# Design review: a two-helix minibinder against a YbaB/EbfC family protein

The target is a YbaB/EbfC family nucleoid-associated protein from Micromonospora, one of a family of small bacterial proteins known for binding DNA. The sequence used here may be only one domain of it.

Target sequence: MQPQQEPFGLEAFAQQTREMQERMQHVQDRLLAAEATGTAGDGLVSITLTAGGEVRQVFVDPSLADPARLGTLEELLAEAFTRANEAMRRLTDDGIRPLMQDLAWLTDRLPG

The binder is an 84-residue minibinder with a long first helix, a short charged linker and a second helix. Both ends of the chain are rich in charge, and the middle of the first helix is strongly greasy.

Starting design: GKKKRKDEDEKEVEEKLEKLLAKFNRLVRRNQIFGLVLFQILKLIIDLLQDIASDKGDDEEEVKIKAKLVKKLIKAVKKAFDKD

Predicted starting complex, target first:
Amino acid sequence: MQPQQEPFGLEAFAQQTREMQERMQHVQDRLLAAEATGTAGDGLVSITLTAGGEVRQVFVDPSLADPARLGTLEELLAEAFTRANEAMRRLTDDGIRPLMQDLAWLTDRLPG
Amino acid sequence: GKKKRKDEDEKEVEEKLEKLLAKFNRLVRRNQIFGLVLFQILKLIIDLLQDIASDKGDDEEEVKIKAKLVKKLIKAVKKAFDKD
């Protein structure tokens, strides 16, 4: 340990931990209310997911309501669903990453 | 007394850590990360930090043991998170 480092203060650490818990609760509440949308076919198909993985909305352009276009519809649905999951992952990662980085920083200040 | 309780507390923390890592590994094997499940793991880490901060009567050795376990958990979570 370098003698130039600030000494570990248990009271300050406790306050930082409480602040982190409150911040995590706010992030959790925001993520639980979040939705992510994936689109395909330049908007002909879109799927909106909730953070719990529930499909909240499926939009299909009426031009795809044609038996002859069933294969295209199937492809665009799969693509939209994949993109919706990717968007949800990005949203969740963006919410969690700063919190995880700050937790790592806070933990590195522990003695030992 | 305190020395035996200290060993029992360390064993309990290790057991919780093993359960967390097992849950996390199952999520990784499914090639899927649910942000809320990962968030619950981070919440457990914060609970351990709060235990360290509020532990009355703890000596420096007990704090170091708990801190080391928490640092290992965070490192494992970061590694899994960054790979996805």
């Amino acid at each position: 340990m370098q003698p130039q480092q600030e000494p570990f203060g248990l009271e300050a650490f406790a306050q930082q931990t409480r602040e982190m818990q409150e911040r995590m609760q706010h992030v959790q509440d925001r993520l639980l209310a979040a939705e992510a949308t994936g689109t395909a076919g330049d908007g002909l198909v879109s799927i909106t997911l909730t953070a719990g993985g529930e499909v909240r909305q499926v939009f299909v352009d009426p031009s795809l309501a044609d038996p002859a276009r069933l294969g295209t519809l199937e492809e665009l649905l799969a693509e939209a669903f994949t993109r919706a999951n990717e968007a949800m992952r990005r949203l969740t990662d963006d919410g969690i990453r700063p919190l995880m980085q700050d937790l790592a920083w806070l933990t590195d200040r522990l003695p030992g | 007394g305190k020395k035996k309780r200290k060993d029992e507390d360390e064993k309990e923390v290790e057991e919780k850590l093993e359960k967390l890592l097992a849950k996390f590994n199952r999520l990784v094997r499914r090639n899927q990360i649910f942000g809320l499940v990962l968030f619950q793991i981070l919440k457990l880490i914060i609970d351990l930090l709060q235990d360290i901060a509020s532990d009355k009567g703890d000596d420096e050795e007990e704090v170091k043991i708990k801190a080391k376990l928490v640092k290992k958990l965070i490192k494992a979570v970061k590694k899994a998170f960054d790979k996805d």

The starting design had no confidently predicted placement on the target, so none of its contacts can be named. Structures and outcomes alike come from computation, with binding estimated from predicted interfaces, and nothing here has been measured. Each variant below was compared with the working design, meaning the best one so far. Some residue names occur in both chains, so the owner is stated.

## F39V

Position 39 lies midway along the binder's first helix, in its greasy stretch. The replacement trimmed an aromatic ring to a small branched side chain. With no trusted pose, what F39 touched could not be said.

The variant scored level with the starting design, which stayed the working design. V39 had no dependable placement either, so the contacts cannot explain the result.

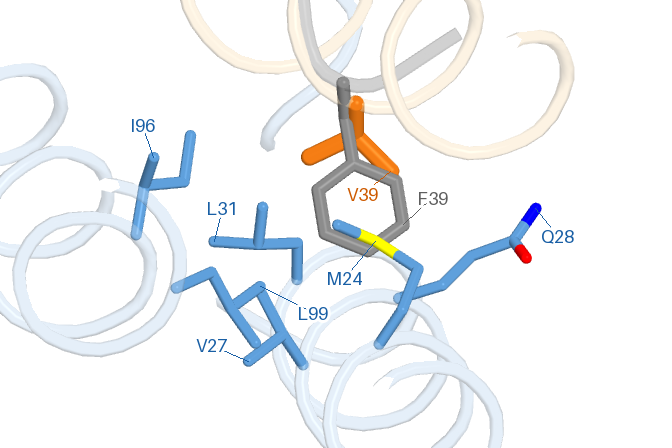
Close-up of F39V, with the old side chain in gray, the new one in orange and target residues M24, V27, Q28, L31, I96 and L99 in blue. Here and below, any dashes link polar atoms that lie close in one sampled model; only those that persist from model to model count as bonds in the text.

## D84H

D84 is the binder's last residue, just past the second helix. The replacement exchanged a negatively charged side chain for histidine, and again the old residue had no reliable contacts to list.

This variant came out ahead in the prediction and became the working design. H84 was now placed against the target's R89, with a hydrogen bond from its backbone to that residue and one from its side chain to the target's D93. A likely reason is charge: an aspartate here would sit near another acid, D93, whereas histidine can hydrogen-bond to it.

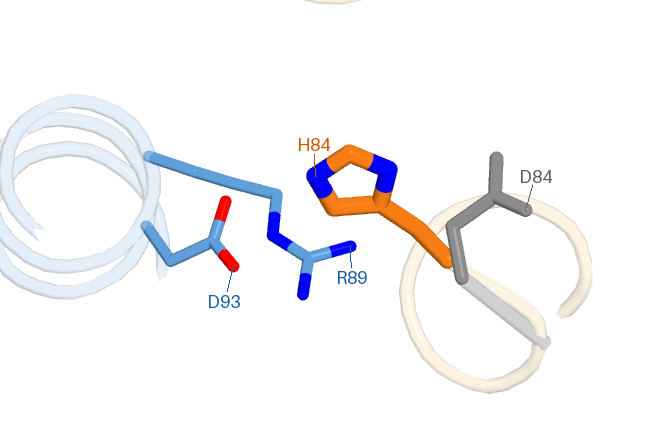
Close-up of D84H with target residues R89 and D93.

## L20M

L20 sits in the first half of helix 1, where it rested on the target's L77 and A78. The replacement kept a greasy side chain but made it longer and more flexible.

By the score there was nothing to choose between the two, and L20 was kept. M20 still met A78, but touched E74 instead of L77. One nonpolar side chain standing in for another probably changed too little to matter.

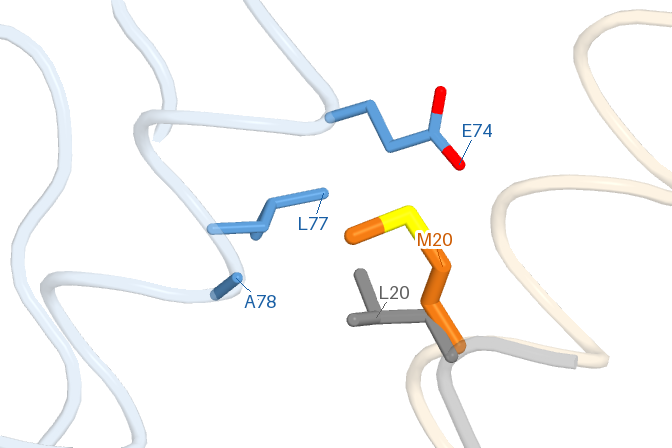
Close-up of L20M with target residues E74, L77 and A78.

## L42M

L42, in the second half of helix 1, nestled against the target's M24 and L103. This was another exchange of leucine for methionine.

Here the variant scored above the working design and replaced it. M42 held both earlier contacts and added L99, although the binder's I46 lost its touch on L103. The longer side chain probably reached more of this nonpolar patch.

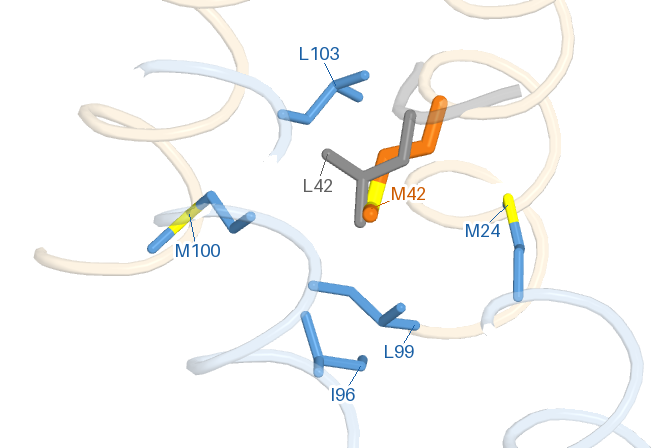
Close-up of L42M with target residues M24, I96, L99, M100 and L103.

## A67M

A67 is near the start of helix 2, lying against the target's L110. The replacement put a long side chain where there had been a single methyl group.

The variant fell far behind in the prediction, and A67 stayed. M67 still met L110. Elsewhere, I74 gained T107, L49 of the binder lost L106, and the H84 side chain swapped its hydrogen bond to D93 for one to R89. These shifts hardly account for so large a drop; the added bulk may simply have been hard to fit.

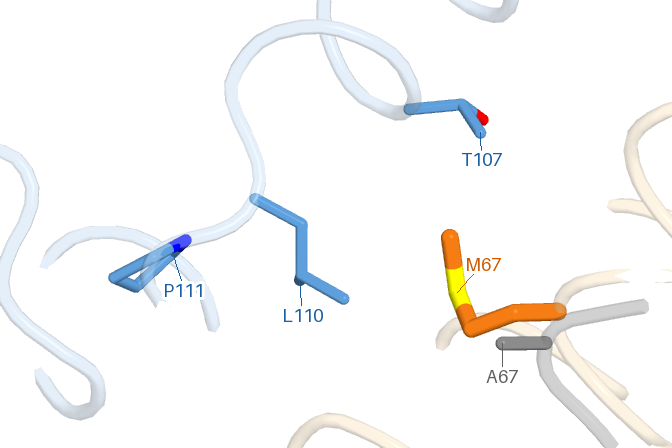
Close-up of A67M with target residues T107, L110 and P111.

## L27I + V77S + F81W

L27, in helix 1, had no steady contact with the target. V77, in helix 2, packed against M100, and the binder's F81, near the end of that helix, covered D93, I96, R97 and M100. The three replacements reshaped one greasy side chain, made another polar and enlarged an aromatic ring.

The combination was inferior by the score, so none of it was kept. I27 now met the target's F81, S77 remained near M100, and W81 kept its other partners but lost M100. The binder's L49 also lost T107. Serine is a poorer match than valine for a nonpolar partner such as M100, which may have contributed, but the three changes cannot be separated.

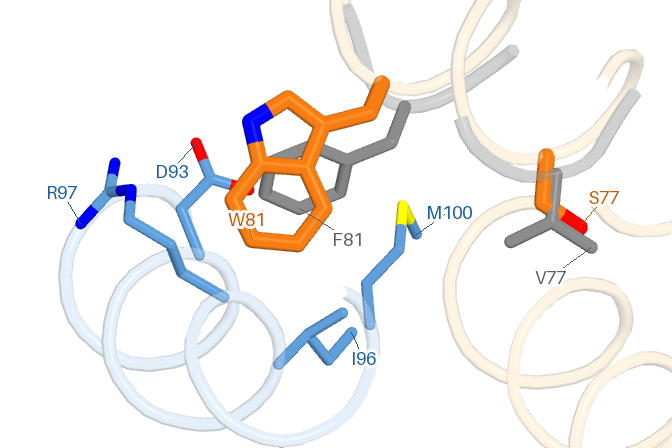
Close-up of V77S and F81W with target residues D93, I96, R97 and M100.

## D47K

D47 is in helix 1 and made no steady contact with the target. The replacement reversed its charge.

The variant drew level with the working design, which was retained. K47 touched nothing on the target either. At a distance, V70 gained L110, while V13 lost L70 and K16 lost E74. A side chain away from the interface would be expected to have little influence.

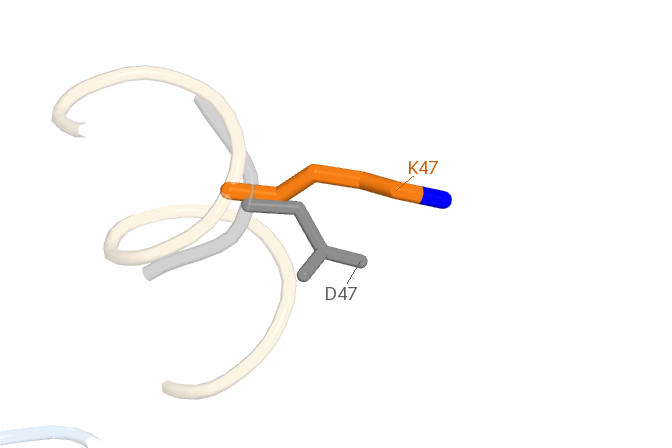
Close-up of D47K, where no target residue is close enough to be drawn.

## L27K + L49M + F81L

L27 still lacked a steady target contact. The binder's L49, late in helix 1, packed among F13, L106, T107 and L110, and its F81 covered D93, I96, R97 and M100. One replacement added a positive charge; the other two exchanged one nonpolar side chain for another.

Taken together, they left the score about where it was, and the working design stood. K27 made only marginal contact with T82 and N85. M49 gave up L110 but gained T17 and L103, while L81 lost M100 and kept the rest, with a backbone hydrogen bond to R97. Contacts around M42, K43 and I46 also shifted. Keeping positions 49 and 81 nonpolar may explain why so little changed overall.

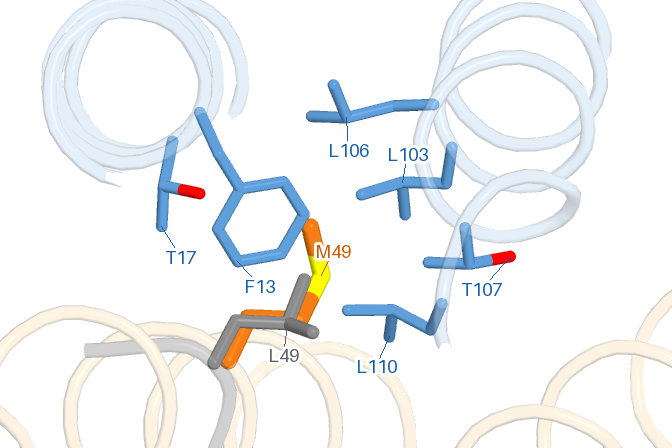
Close-up of L49M with target residues F13, T17, L103, L106, T107 and L110.

## M42Y + K43F

M42 packed on M24, L99 and L103. Its neighbor K43 lay along M24 and hydrogen-bonded to Q28. Both replacements brought in aromatic rings, and the second also removed a positive charge.

The pair scored far below the working design and was dropped. Y42 kept its partners, added M20 and hydrogen-bonded to the backbone of L99. F43 still touched M24 but had lost the bond to Q28, which phenylalanine's side chain cannot make. That loss may have mattered, though the two edits were not tested apart, and contacts at F39, L49 and I52 of the binder weakened too.

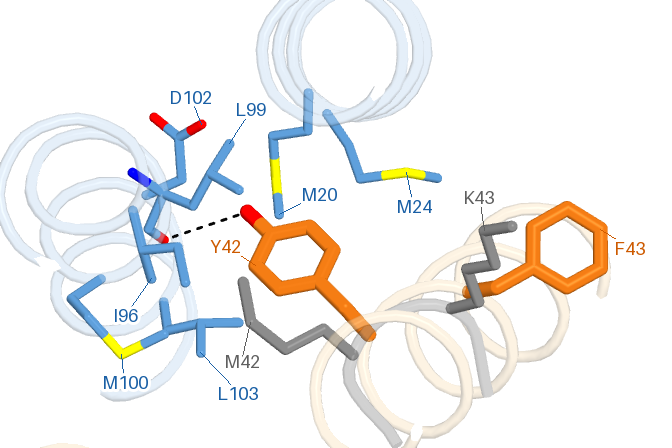
Close-up of M42Y and K43F with target residues M20, M24, I96, L99, M100, D102 and L103.

## F24M + V70Y + F81I

F24, in helix 1, lay over the target's L77, A78 and F81. V70, in helix 2, met T107, and the binder's F81 covered D93, I96, R97 and M100. Two aromatic rings were replaced by aliphatic side chains, and a valine by the much larger tyrosine.

The result was far inferior by the score, and all three old residues were retained. No trustworthy placement remained, so there are no new contacts to read and no way to tell which edit did the harm.

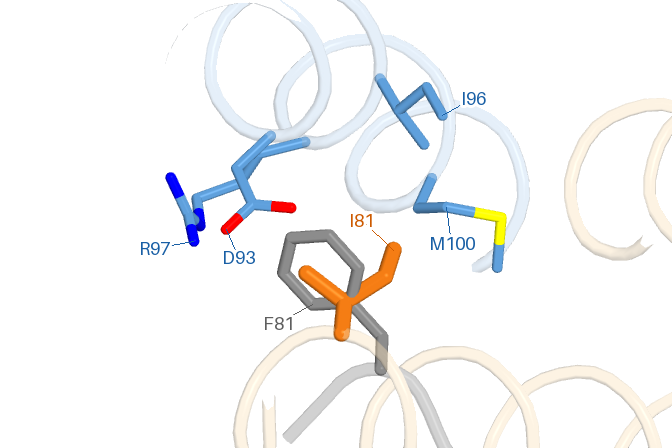
Close-up of F81I with target residues D93, I96, R97 and M100.

## K6N + F39L + K78M

K6, near the start of the chain, had no steady contact. F39 packed on M24, Q28, L31, I96 and L99, and K78, in helix 2, lay against M100. The replacements removed two positive charges and turned an aromatic ring into a leucine.

This variant came out ahead in the prediction, and all three edits were carried forward. N6 still touched nothing. L39 kept M24, Q28 and I96 but lost L31 and L99, while M78 met A104 as well as M100. An uncharged side chain suits those two nonpolar residues better than lysine, a plausible contribution, but the credit belongs to the set.

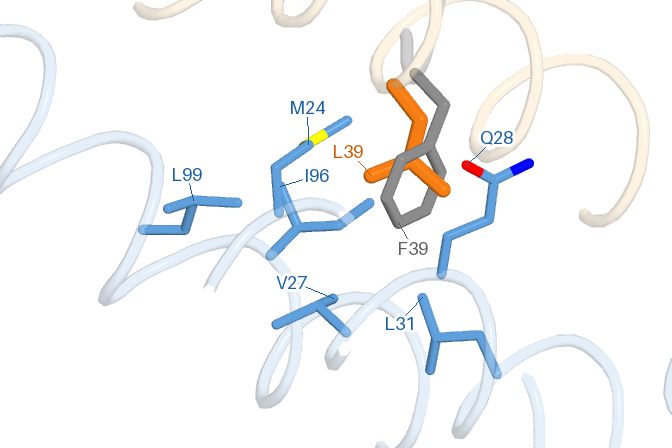
Close-up of F39L with target residues M24, V27, Q28, L31, I96 and L99.

## N25D + L49E + A53G

N25 had no steady contact. The binder's L49 sat among F13, L106, T107 and L110, and A53, one turn further along helix 1, rested on F13 and A14. Two replacements introduced negative charge, and the third removed the alanine's methyl group.

The set scored below the working design and was left out. E49 touched only F13 and A14 and hydrogen-bonded to T17, G53 lost its contacts, and D25 made none. Placing a charge among mostly nonpolar neighbors is a likely cost, though not one the data isolate.

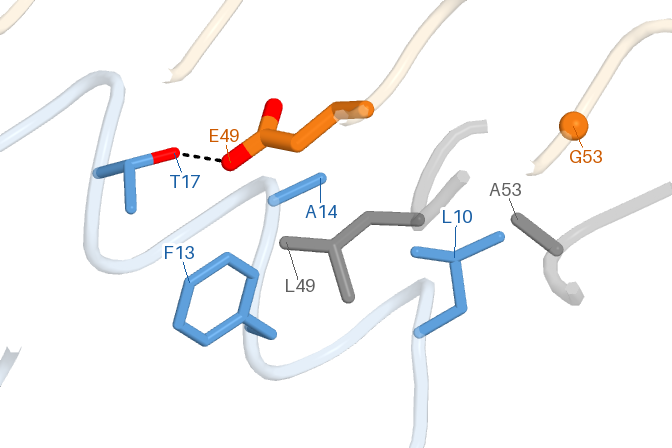
Close-up of L49E and A53G, with the old binder laid onto the new pose and target residues L10, F13, A14 and T17 drawn.

## F24T + H84R

F24 packed on the target's A78 and F81. H84 held R89 through its backbone and D93 through its side chain. One replacement shrank an aromatic residue to a small polar one; the other installed a full positive charge at the chain's end.

The pair proved superior by the score and became the working design. T24 met the target's L49 and F81, while L20 and L21 moved onto F81 as well and N25 hydrogen-bonded to the backbone of G53. R84 formed a salt bridge with D93 and kept its backbone bond to R89, despite the like charge close by. The salt bridge is a reasonable source of the gain, but F24T may share in it.

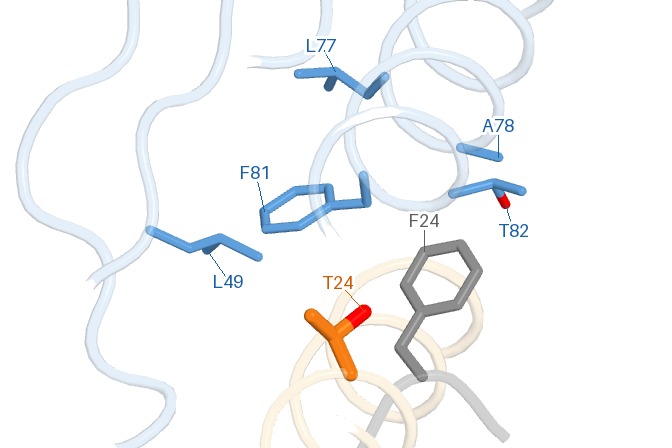
Close-up of F24T with target residues L49, L77, A78, F81 and T82.

## K43I + K64E

K43 again touched M24 and hydrogen-bonded to Q28. K64, in helix 2, had no steady contact. The replacements made the first nonpolar and reversed the charge of the second.

The variant dropped far behind in the prediction, so both lysines stayed. I43 only grazed M24 and Q28, and E64 touched nothing. Contacts from N25, V28 and N31 also disappeared. Isoleucine cannot replace lysine's hydrogen bond, which probably hurt, although K64E was changed at the same time.

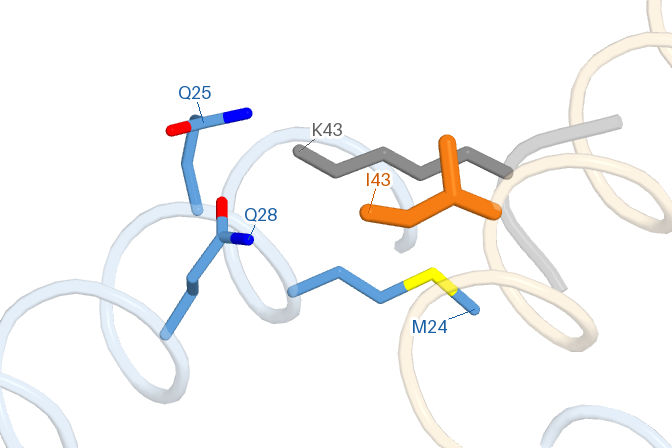
Close-up of K43I with target residues M24, Q25 and Q28.

## L36M + Q50L + S54E

L36 packed on L32, Q50 hydrogen-bonded to Q21, and S54, near the end of helix 1, made no steady contact. The replacements lengthened a greasy side chain, removed a polar group and added a negative charge.

The score barely distinguished this variant from the working design, which was kept. M36 reached Q28 as well as L32, L50 lost Q21 and packed on T17, and E54 formed a salt bridge with R18. That new charge pairing may have offset the lost hydrogen bond.

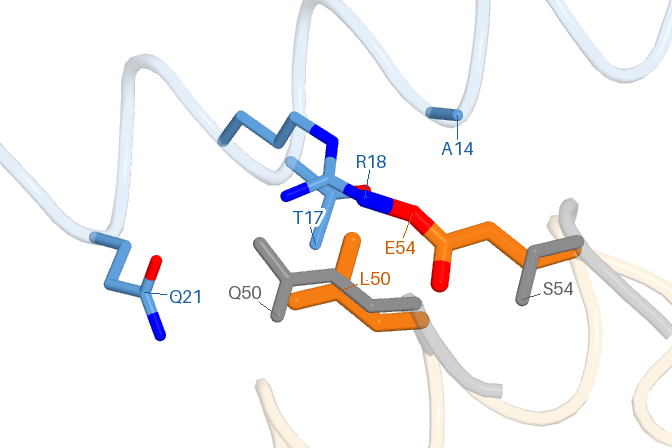
Close-up of Q50L and S54E with target residues A14, T17, R18 and Q21.

## A53Q

A53 sat against F13 and A14. The replacement, tested alone, was longer and polar.

It matched the working design without passing it, so alanine remained. Q53 kept both contacts and added hydrogen bonds to the backbone of F13 and to T17. Polar groups give up bonds to water when they are buried, which may be why the new ones brought no net gain.

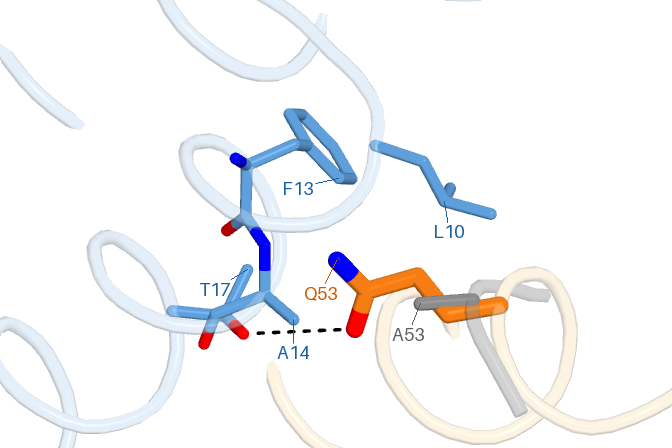
Close-up of A53Q with target residues L10, F13, A14 and T17.

## R29E + Q50L

R29, in helix 1, hydrogen-bonded to the backbone of G52, and Q50 to the side chain of Q21. The first replacement reversed a charge; the second removed a polar group.

The variant was inferior by the score, and both old residues were retained. E29 had no steady contact, while L50 packed on T17 and R18. Nearby, T24, N25 and V28 lost contacts with L49, G53 and A51 of the target. The lost bond at G52 is a plausible cause, since Q50L had also appeared in a set that scored level, but R29E was never tested alone.

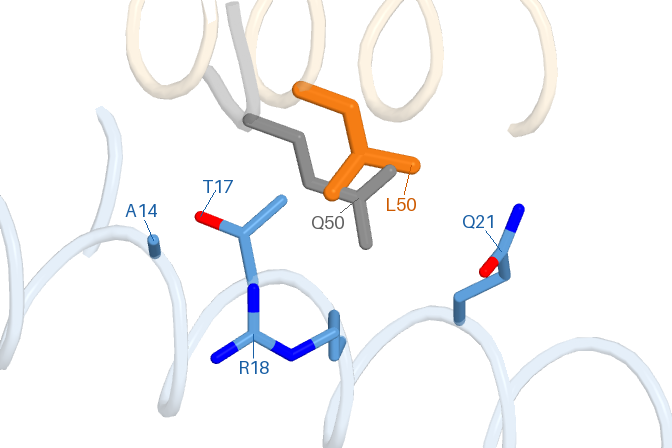
Close-up of Q50L with target residues A14, T17, R18 and Q21.

## The best design

The best design overall was the one that came from F24T + H84R. It differs from the start by K6N, F24T, F39L, L42M, K78M and D84R. It scored far above the starting design and has a confidently predicted interface.

Final design: GKKKRNDEDEKEVEEKLEKLLAKTNRLVRRNQIFGLVLLQIMKLIIDLLQDIASDKGDDEEEVKIKAKLVKKLIKAVMKAFDKR

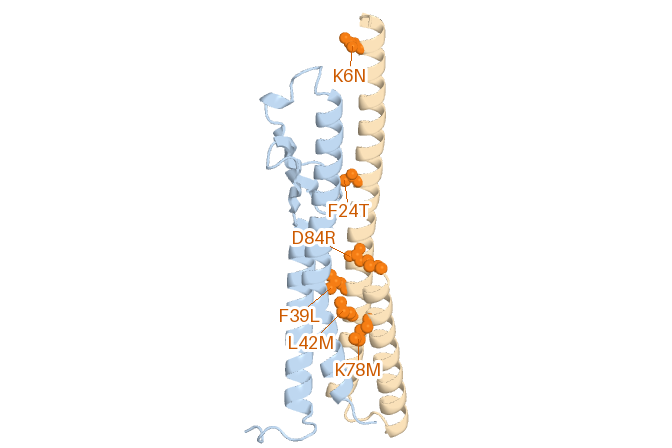
The whole final complex, with the target in pale blue, the binder in pale orange and the side chains that differ from the start as orange spheres.

## What this target wants from a binder

The predictions favor a long first helix with a nonpolar face. Its L39, M42, I46 and L49 cover a patch formed by F13, M20, M24, I96, L103 and L106 of the target. Methionine did better than leucine at 42, the clearest single-edit lesson in this stretch. Position 49 appears to accept leucine or methionine, while glutamate there belonged to a losing set. Earlier in the helix, L20, L21 and T24 meet the target's F81; leucine and methionine scored alike at 20, and threonine at 24 was part of a winning pair.

On the second helix, small or nonpolar side chains are favored. A67 should stay small, since methionine alone cost a great deal. V77 and M78 lie on M100, and F81 covers D93, I96, R97 and M100. Leucine at 81 was tolerated within a set, while tryptophan and isoleucine appeared only in losing sets.

A few polar positions matter as well. K43 should probably remain lysine for its bond to Q28, because both nonpolar replacements sat in variants that fell far behind. R29 is best kept for its bond to the backbone of G52. At the chain's end, the acid is best avoided: histidine improved on aspartate, and arginine, which pairs with D93, was in the pair that improved on histidine.

The main things to avoid are extra bulk at 67, the loss of lysine at 43 and negative charge at 29, 49 or 84, with the evidence firmest at 67 and 84, where single edits were tested. Positions that face away from the target, such as 47, offer little to gain.